# Mutating a nanobody against Urinicoccus flavodoxin

The target is flavodoxin from Urinicoccus, or possibly one domain of it: MAKKTLVLYFSVNQHTELLAKTIQEKIGADIEAVHPVEEYPDNYNVLVTMIKEQIEKNEIPAAKALEHKLEDYDTILVGTPNWWSHIAPPLLGLMQANKVEGKKVGIFATHIGGGIGGIEEAVKKEWPDNDYLESLEIYGDGGSNRDRLVDEWLEKVNLK

The starting binder is a nanobody (VHH): QVQLQESGGGLVQPGGSLRLSCAASGFTEFIGLMRWYRQAPGEEREFVAFIPVRNGRTNYADSVKGRFTISRDNGKNTLYLQMNSLKPEDTAVYFCVATDQIERDSWGQGTQVTVSS

Predicted starting complex, target first:
């Protein structure tokens, strides 16, 4: 129809990526991963320590330019892992460089017990002048429950 | 890196019980969630249970609810799975998985559980 939806997400592992792809497939949306300009290291211990410090110091990395133009979409679904109750910094950097308004915005997050955390507040602070859908949050990658939870959410927010 | 070593698998009769253990070592400071998965021959890995390291609710696959209990030993970085009322369909290699605060997974080598008369 006339509505266009973009699933825009950041993921280091597969949890948030799997959720994003599940959403995209169910509604036929476009999808794009956010990438920081300066790539995160592959070393497990270095990475987790660096991210913790990055969040504690409010360091926001620059993100690579998107291939999709945000102005082409009337709905943007933003996906992030919950990192210590915080939005992933590269996604925050992308949002700061790419302001949008007058759109429907949905938020989805994966977590290990912290739920949505401060992610809603952070997204709404960067993109305040939008119509926000109820957020989705899922433990891990959702496992066998992922399809059902996504279907229920999409119906609740009238995207299905 | 986090290293995980499962133990406690074996052969047990239907209706029996078995207790699996998983010892975590290495860089365990940021582990936030621990899980059990299982895989029968020729099948995909199947979620069994998880436990958050901090406060939070344990969770189980429907196929094991009421029969299996996941727990952790405070201070020893050890995960357990108590398996009661075992059935032949519980036969699988059981894997321990640790997920850190940035949701990176570390997998153990697995331990075989065989339920057969």
């Amino acid at each position: 129809m006339a509505k266009k939806t973009l699933v825009l997400y950041f993921s280091v592992n597969q949890h948030t990526e799997l959720l994003a792809k599940t959403i995209q497939e169910k509604i036929g949306a476009d999808i794009e991963a956010v990438h920081p300009v300066e790539e995160y290291p592959d070393n497990y211990n270095v990475l987790v320590t660096m991210i913790k410090e990055q969040i504690e110091k409010n360091e926001i990395p620059a993100a690579k330019a998107l291939e999709h133009k945000l102005e082409d979409y009337d709905t943007i679904l933003v996906g992030t892992p919950n990192w210590w109750s915080h939005i992933a910094p590269p996604l925050l950097g992308l949002m700061q460089a790419n302001k949008v308004e007058g759109k429907k915005v949905g938020i989805f997050a994966t977590h290990i017990g912290g739920g949505i955390g401060g992610i809603e507040e952070a997204v709404k602070k960067e993109w305040p002048d939008n119509d926000y859908l109820e957020s989705l949050e899922i433990y891990g990658d959702g496992g066998s429950n992922r399809d059902r939870l996504v279907d229920e959410w999409l119906e609740k927010v009238n995207l299905k | 890196q986090v290293q995980l070593q499962e133990s406690g698998g074996g052969l047990v009769q239907p209706g029996g019980s078995l207790r699996l253990s998983c010892a975590a070592s290495g860089f365990t400071e940021f582990i936030g969630l621990m899980r059990w998965y299982r895989q029968a021959p020729g099948e995909e890995r199947e979620f069994v249970a998880f436990i958050p390291v901090r406060n939070g609710r344990t969770n189980y696959a429907d196929s094991v609810k009421g029969r299996f209990t996941i727990s952790r030993d405070n201070g020893k970085n050890t995960l357990y799975l108590q398996m009661n009322s075992l059935k032949p369909e519980d036969t699988a290699v059981y894997f321990c998985v640790a997920t850190d605060q940035i949701e990176r997974d570390s997998w153990g080598q697995g331990t075989q559980v065989t339920v057969s008369s």

Residues are numbered sequentially along each chain, not by an antibody scheme. Every structure and binding effect described here is computed, not measured.

## The site

The nanobody's third binding loop, CDR3, makes most of the starting contacts. Its Ile102 lies against a hydrophobic patch of target Leu47, Val48, Ile51, Trp83 and Trp84, while its Glu103 reaches target Asn13, His15, Thr110 and His111. CDR1 meets the target helix bearing Tyr44 and Asn45, and Phe50 of CDR2 rests on target Tyr139.

Each variant is built from, and compared with, the parent sequence, meaning the best design so far. Mutated residues always belong to the binder.

## Phe27→Gln, Glu103→Asp and Asp105→Ser

This variant is predicted to weaken binding. In the parent, Phe27 lies against target Tyr44, Asn45 and Val48, Glu103 hydrogen-bonds to target Thr110 and the His111 backbone, and Asp105 bonds to target His15. The shorter CDR3 side chains may fall short of those partners, but the variant has no reliable modelled arrangement in which to check.

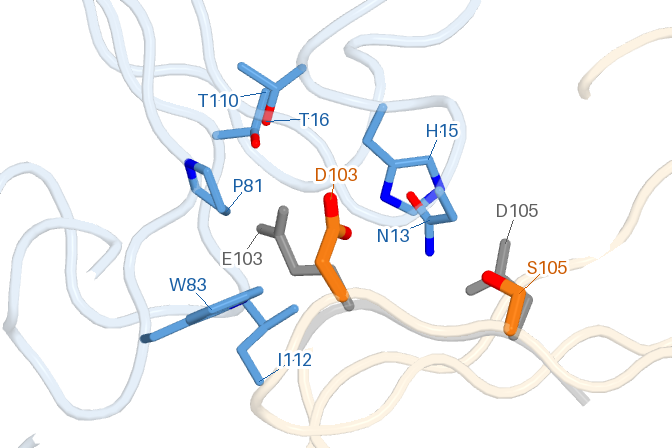
Glu103→Asp and Asp105→Ser, with old side chains gray, new ones orange, and target residues including Asn13, His15 and Thr110 blue. In every panel, a dashed line is a polar contact in that particular model; the text follows the consensus of the predictions, so the two can differ.

## Asn55→Tyr

Predicted affinity falls. Asn55, in CDR2, has no consistent target contact in the parent, and the tyrosine variant cannot be placed with confidence, so the contacts leave this loss unexplained.

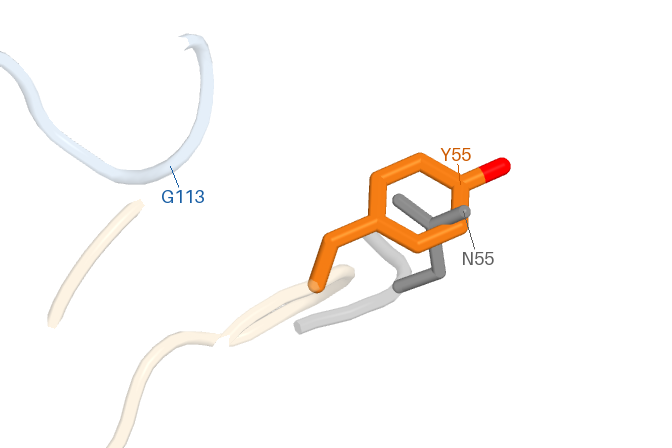
Asn55→Tyr beside target Gly113.

## Phe27→Gln

Alone, this CDR1 mutation is predicted to strengthen binding. Glutamine gives up the ring's contacts with target Tyr44 and Val48 but stays against Asn45 and hydrogen-bonds to its backbone, suggesting that an amide suits this edge of the helix. Binder Glu103 also gains a hydrogen bond to target His15.

The earlier triple variant's loss therefore probably came from one or both CDR3 mutations. Gln27 joins the parent sequence.

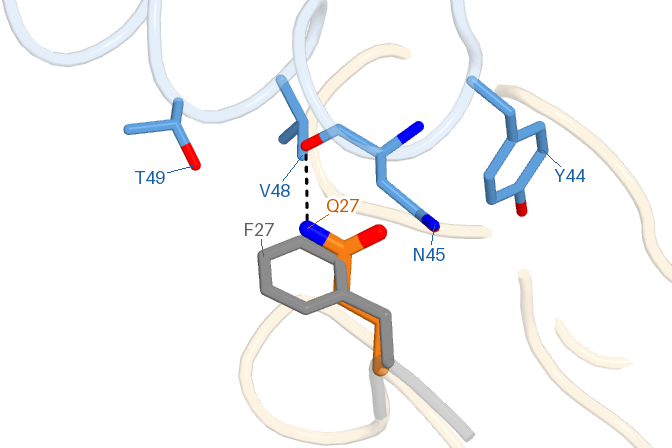
Phe27→Gln with target Tyr44, Asn45 and Val48.

## Thr99→Tyr and Glu103→Lys

The pair comes out far behind in the prediction, with no dependable bound structure. In the parent, Thr99 touches target Ile112, and Glu103 hydrogen-bonds to target His15 and Thr110. A bulky ring could crowd the first spot and a reversed charge could upset the second, but the effects cannot be separated.

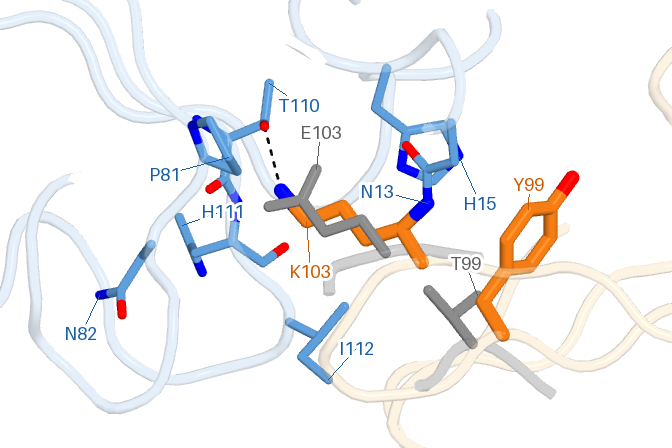
Thr99→Tyr and Glu103→Lys near target His15, Thr110 and Ile112.

## Phe50→Val and Arg104→Phe

Predicted affinity is much lower. Phe50 normally rests on target Tyr139, while Arg104 of CDR3 lies along target Asn13 and Tyr44, bonding to the latter's backbone. Valine has less reach than the ring it replaces, and phenylalanine cannot supply arginine's hydrogen bond. Either could matter, though the new contacts are too uncertain to tell.

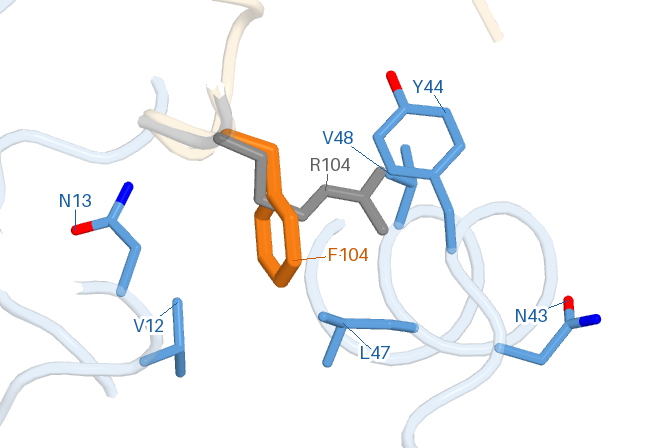
Arg104→Phe with target Asn13, Tyr44 and Leu47.

## Glu103→Leu and Arg104→Tyr

Together these mutations are expected to help. Leu103 loses glutamate's side-chain hydrogen bonds but nestles among target His15, Pro81, Thr110, His111 and Ile112, while its backbone bonds to target Asn13 and His15. A nonpolar residue may fill this recess without the cost of burying a charge. Tyr104 keeps arginine's contact with target Asn13 and Tyr44, though not its hydrogen bond.

Elsewhere, target Asp141 gains a salt bridge from binder Arg35 and a hydrogen bond from binder Tyr37, while binder Phe30 leaves target Val48 and Trp84. Neither mutation can take sole credit, and both are carried forward.

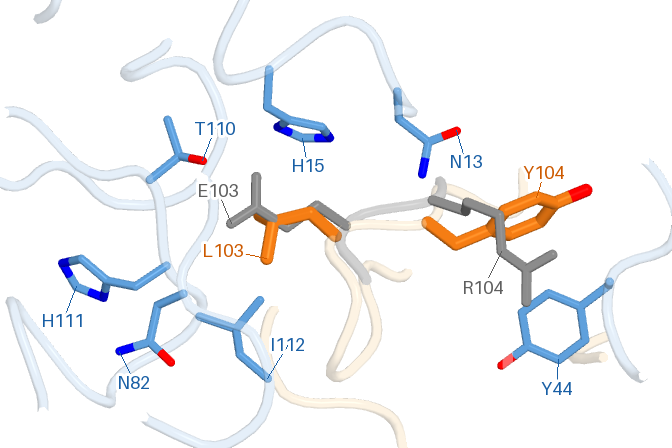
Glu103→Leu and Arg104→Tyr among target Asn13, His15, Tyr44 and Thr110.

## Tyr104→Gly

Predicted affinity falls sharply, and no trustworthy complex emerges. Glycine removes the ring that lay against target Asn13 and Tyr44. It may also loosen CDR3, making the neighbouring side chains harder to hold in place.

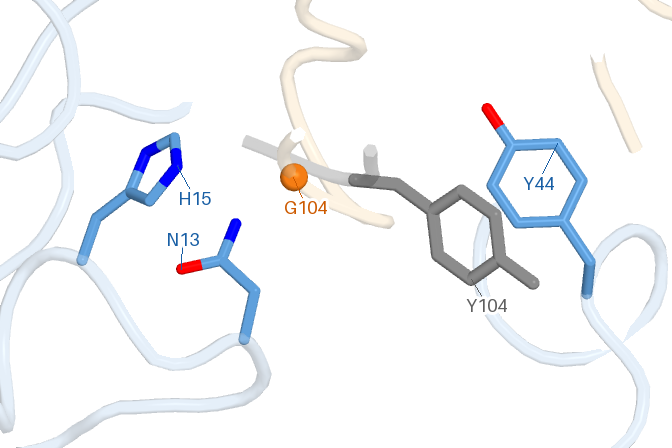
Tyr104→Gly with target Asn13, His15 and Tyr44.

## Leu33→Tyr

This CDR1 mutation is expected to hurt considerably. Tyrosine retains leucine's contacts with target Ile112 and Tyr139 and adds hydrogen bonds to target His15 and the Gly140 backbone. However, binder Asn55 loses its bond to target Tyr139, binder Thr99 leaves target Ile112, and the backbone of binder Leu103 releases target His15. The larger ring may win its contacts by displacing its neighbours.

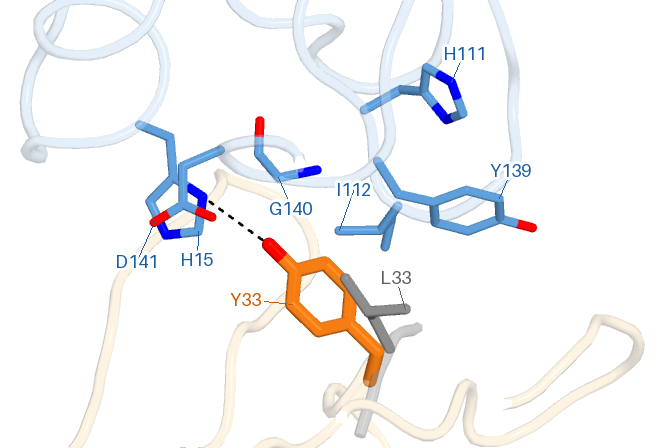
Leu33→Tyr near target His15, Ile112, Tyr139 and Gly140.

## Thr99→Ser

The serine variant comes out behind in the prediction. Threonine sits against target Ile112, whereas serine only grazes it and target His15. The missing methyl group probably supplied useful nonpolar contact. Target His15 also trades its hydrogen bond with the backbone of binder Leu103 for one with binder Arg35.

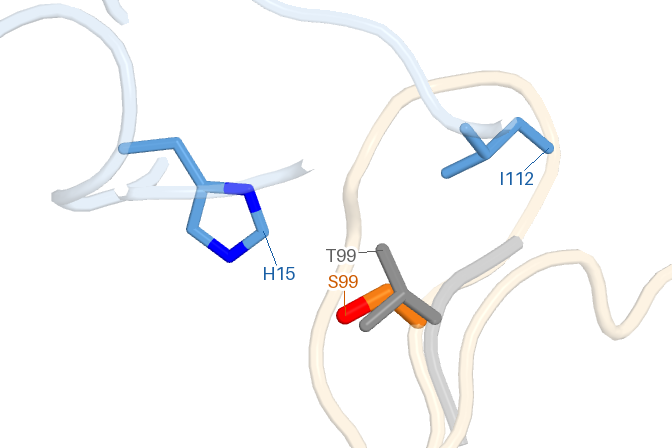
Thr99→Ser beside target His15 and Ile112.

## Pro52→Arg and Leu103→Gly

These mutations are predicted to weaken binding greatly. Pro52, in CDR2, contacts target Tyr139 in the parent, and Leu103 fills the recess around target His15 and Thr110. Glycine would leave that space empty, while arginine swaps a compact ring for a long, charged chain. With no reliable structure, both explanations remain tentative.

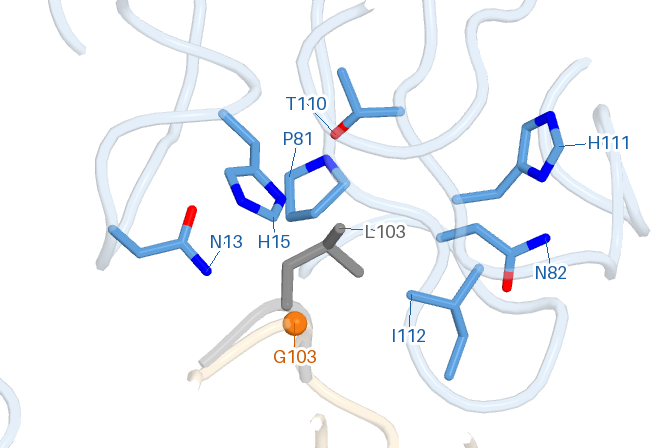
Leu103→Gly with target His15, Pro81, Thr110 and His111.

## Phe30→Asp, Asn55→Tyr and Asp100→Gly

Predicted affinity rises sharply. Tyr55 replaces asparagine's hydrogen bond to target Tyr139 with packing against that residue and target Gly113. In CDR1, Phe30 had no stable contact left, and Asp30 only brushes target Tyr44 and Ile112, so a polar residue may suit this spot. In CDR3, Gly100 surrenders aspartate's contacts with target Tyr44 and scarcely meets Ile112, perhaps letting the loop settle differently.

The backbone of binder Gly32 now bonds to target Tyr139, and binder Phe50 gains target Gly142 and Gly143. Asn55→Tyr alone lowered predicted affinity in the starting design, so any benefit from it seems to depend on the other changes. All three mutations enter the parent sequence.

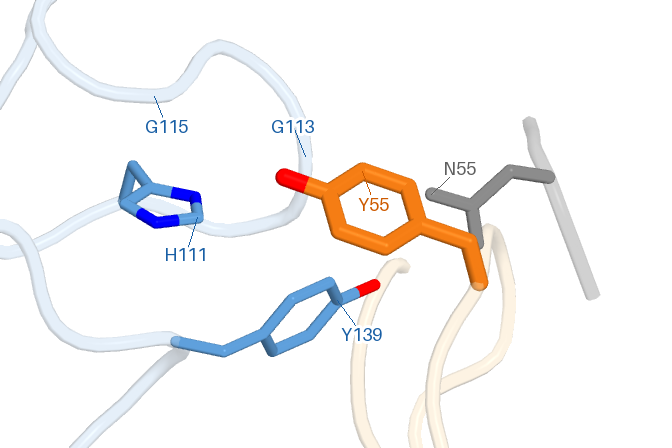
Asn55→Tyr with target Gly113, Gly115 and Tyr139.

## Asp30→Gln and Arg35→Tyr

The prediction puts this pair far behind. Gln30 gains a hydrogen bond to target Tyr44, and Tyr35, also in CDR1, bonds to target His15 and the Asp141 backbone. But arginine's salt bridge to target Asp141 disappears, as do backbone bonds from binder Gly32 and Arg54 to target Tyr139. Losing the charge pair is a plausible cause, though it is not tested alone.

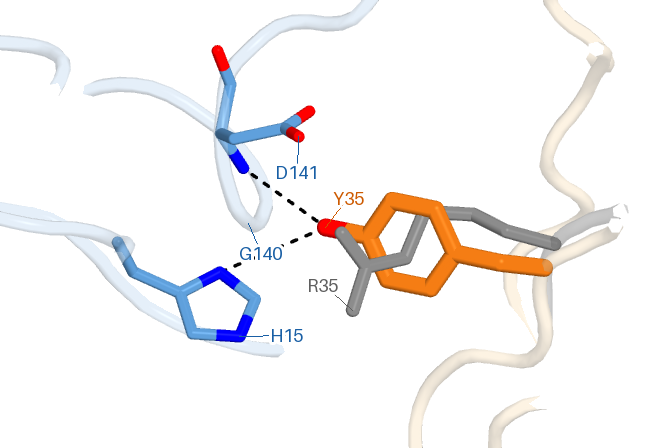
Arg35→Tyr near target His15, Gly140 and Asp141.

## Phe50→Leu

With leucine here, predicted affinity is far lower. It still touches target Tyr139 but no longer reaches Gly142 and Gly143, and binder Phe47 loses target Gly143 and Ser144. Glycines leave the backbone exposed, and a broad, flat ring probably covers this loop better than a branched chain.

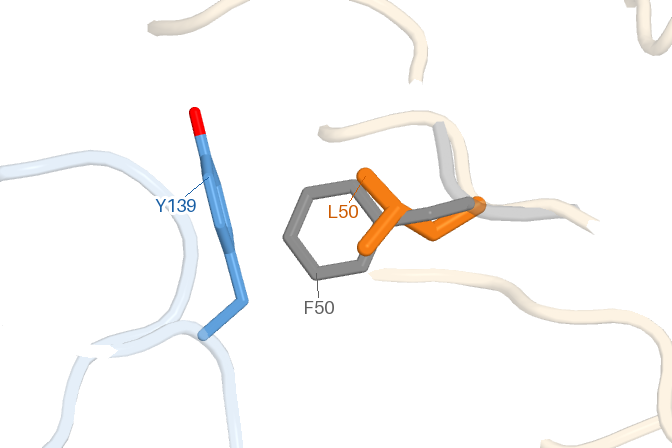
Phe50→Leu beside target Tyr139, with the old binder laid onto the new pose.

## Ile102→Tyr

This mutation is expected to hurt badly. Ile102 fits against target Leu47, Val48, Ile51, Trp83 and Trp84, with a backbone bond to Trp83. Tyrosine may be too large, or its hydroxyl too polar, for that patch, although its placement is uncertain.

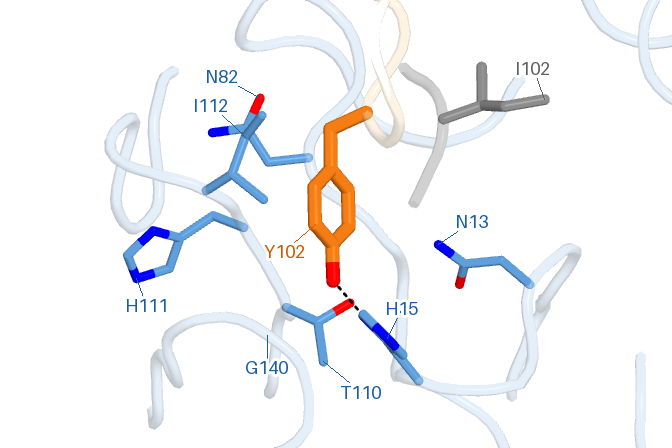
Ile102→Tyr with target Asn13, His15, Asn82 and Ile112.

## Tyr55→Phe, Thr99→His and Leu103→Tyr

Predicted affinity drops steeply, and the complex cannot be modelled reliably. Phe55 removes the hydroxyl from a ring that met target Gly113 and Tyr139. His99 and Tyr103 both enlarge side chains that already touched target His15, so crowding is plausible, but no single mutation can be blamed.

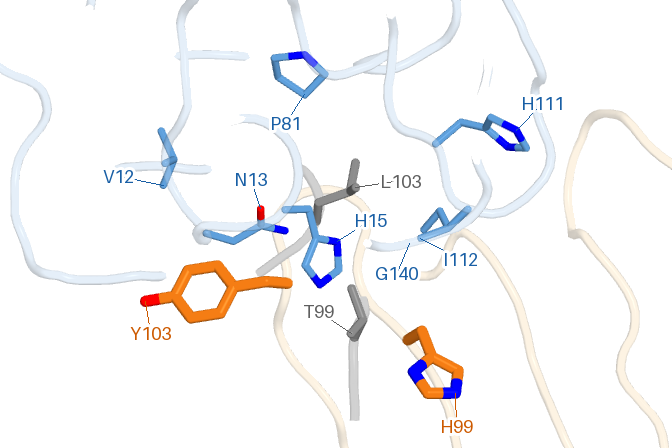
Thr99→His and Leu103→Tyr near target Asn13, His15 and Ile112.

## The final design

The best design carries Phe27→Gln, Phe30→Asp, Asn55→Tyr, Asp100→Gly, Glu103→Leu and Arg104→Tyr. Its predicted affinity is far higher than the starting nanobody's, and its interface is modelled with confidence.

Its sequence is: QVQLQESGGGLVQPGGSLRLSCAASGQTEDIGLMRWYRQAPGEEREFVAFIPVRYGRTNYADSVKGRFTISRDNGKNTLYLQMNSLKPEDTAVYFCVATGQILYDSWGQGTQVTVSS

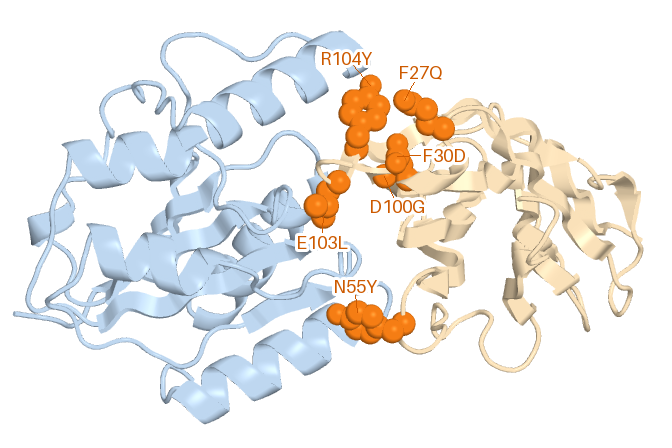
The final complex, with the target pale blue, the binder pale orange and side chains that differ from the start as orange spheres.

## What this target wants from a binder

In CDR3, the predictions favor medium-sized aliphatic side chains: Ile102 on the patch around target Trp83 and Trp84, and Leu103 beside target His15 and Thr110. They also favor Thr99 against target Ile112 and Tyr104 against target Tyr44.

Around target Tyr139 and the loop after it, they favor leucine at binder position 33 and an aromatic ring at 50, with binder Arg35 probably valuable opposite target Asp141. Binder Asp30, Tyr55 and Gly100 are supported only as a group, and Gln27 helps in the prediction when introduced but keeps no steady contact in the final complex.

The predictions argue against extra bulk at binder positions 33 and 102, and against trimming 50, 99 or 104. Combined mutations also caution against rings at 99 and against glycine, lysine, aspartate or tyrosine at 103. A new hydrogen bond is no assurance of higher predicted affinity when neighbouring contacts are lost along with it.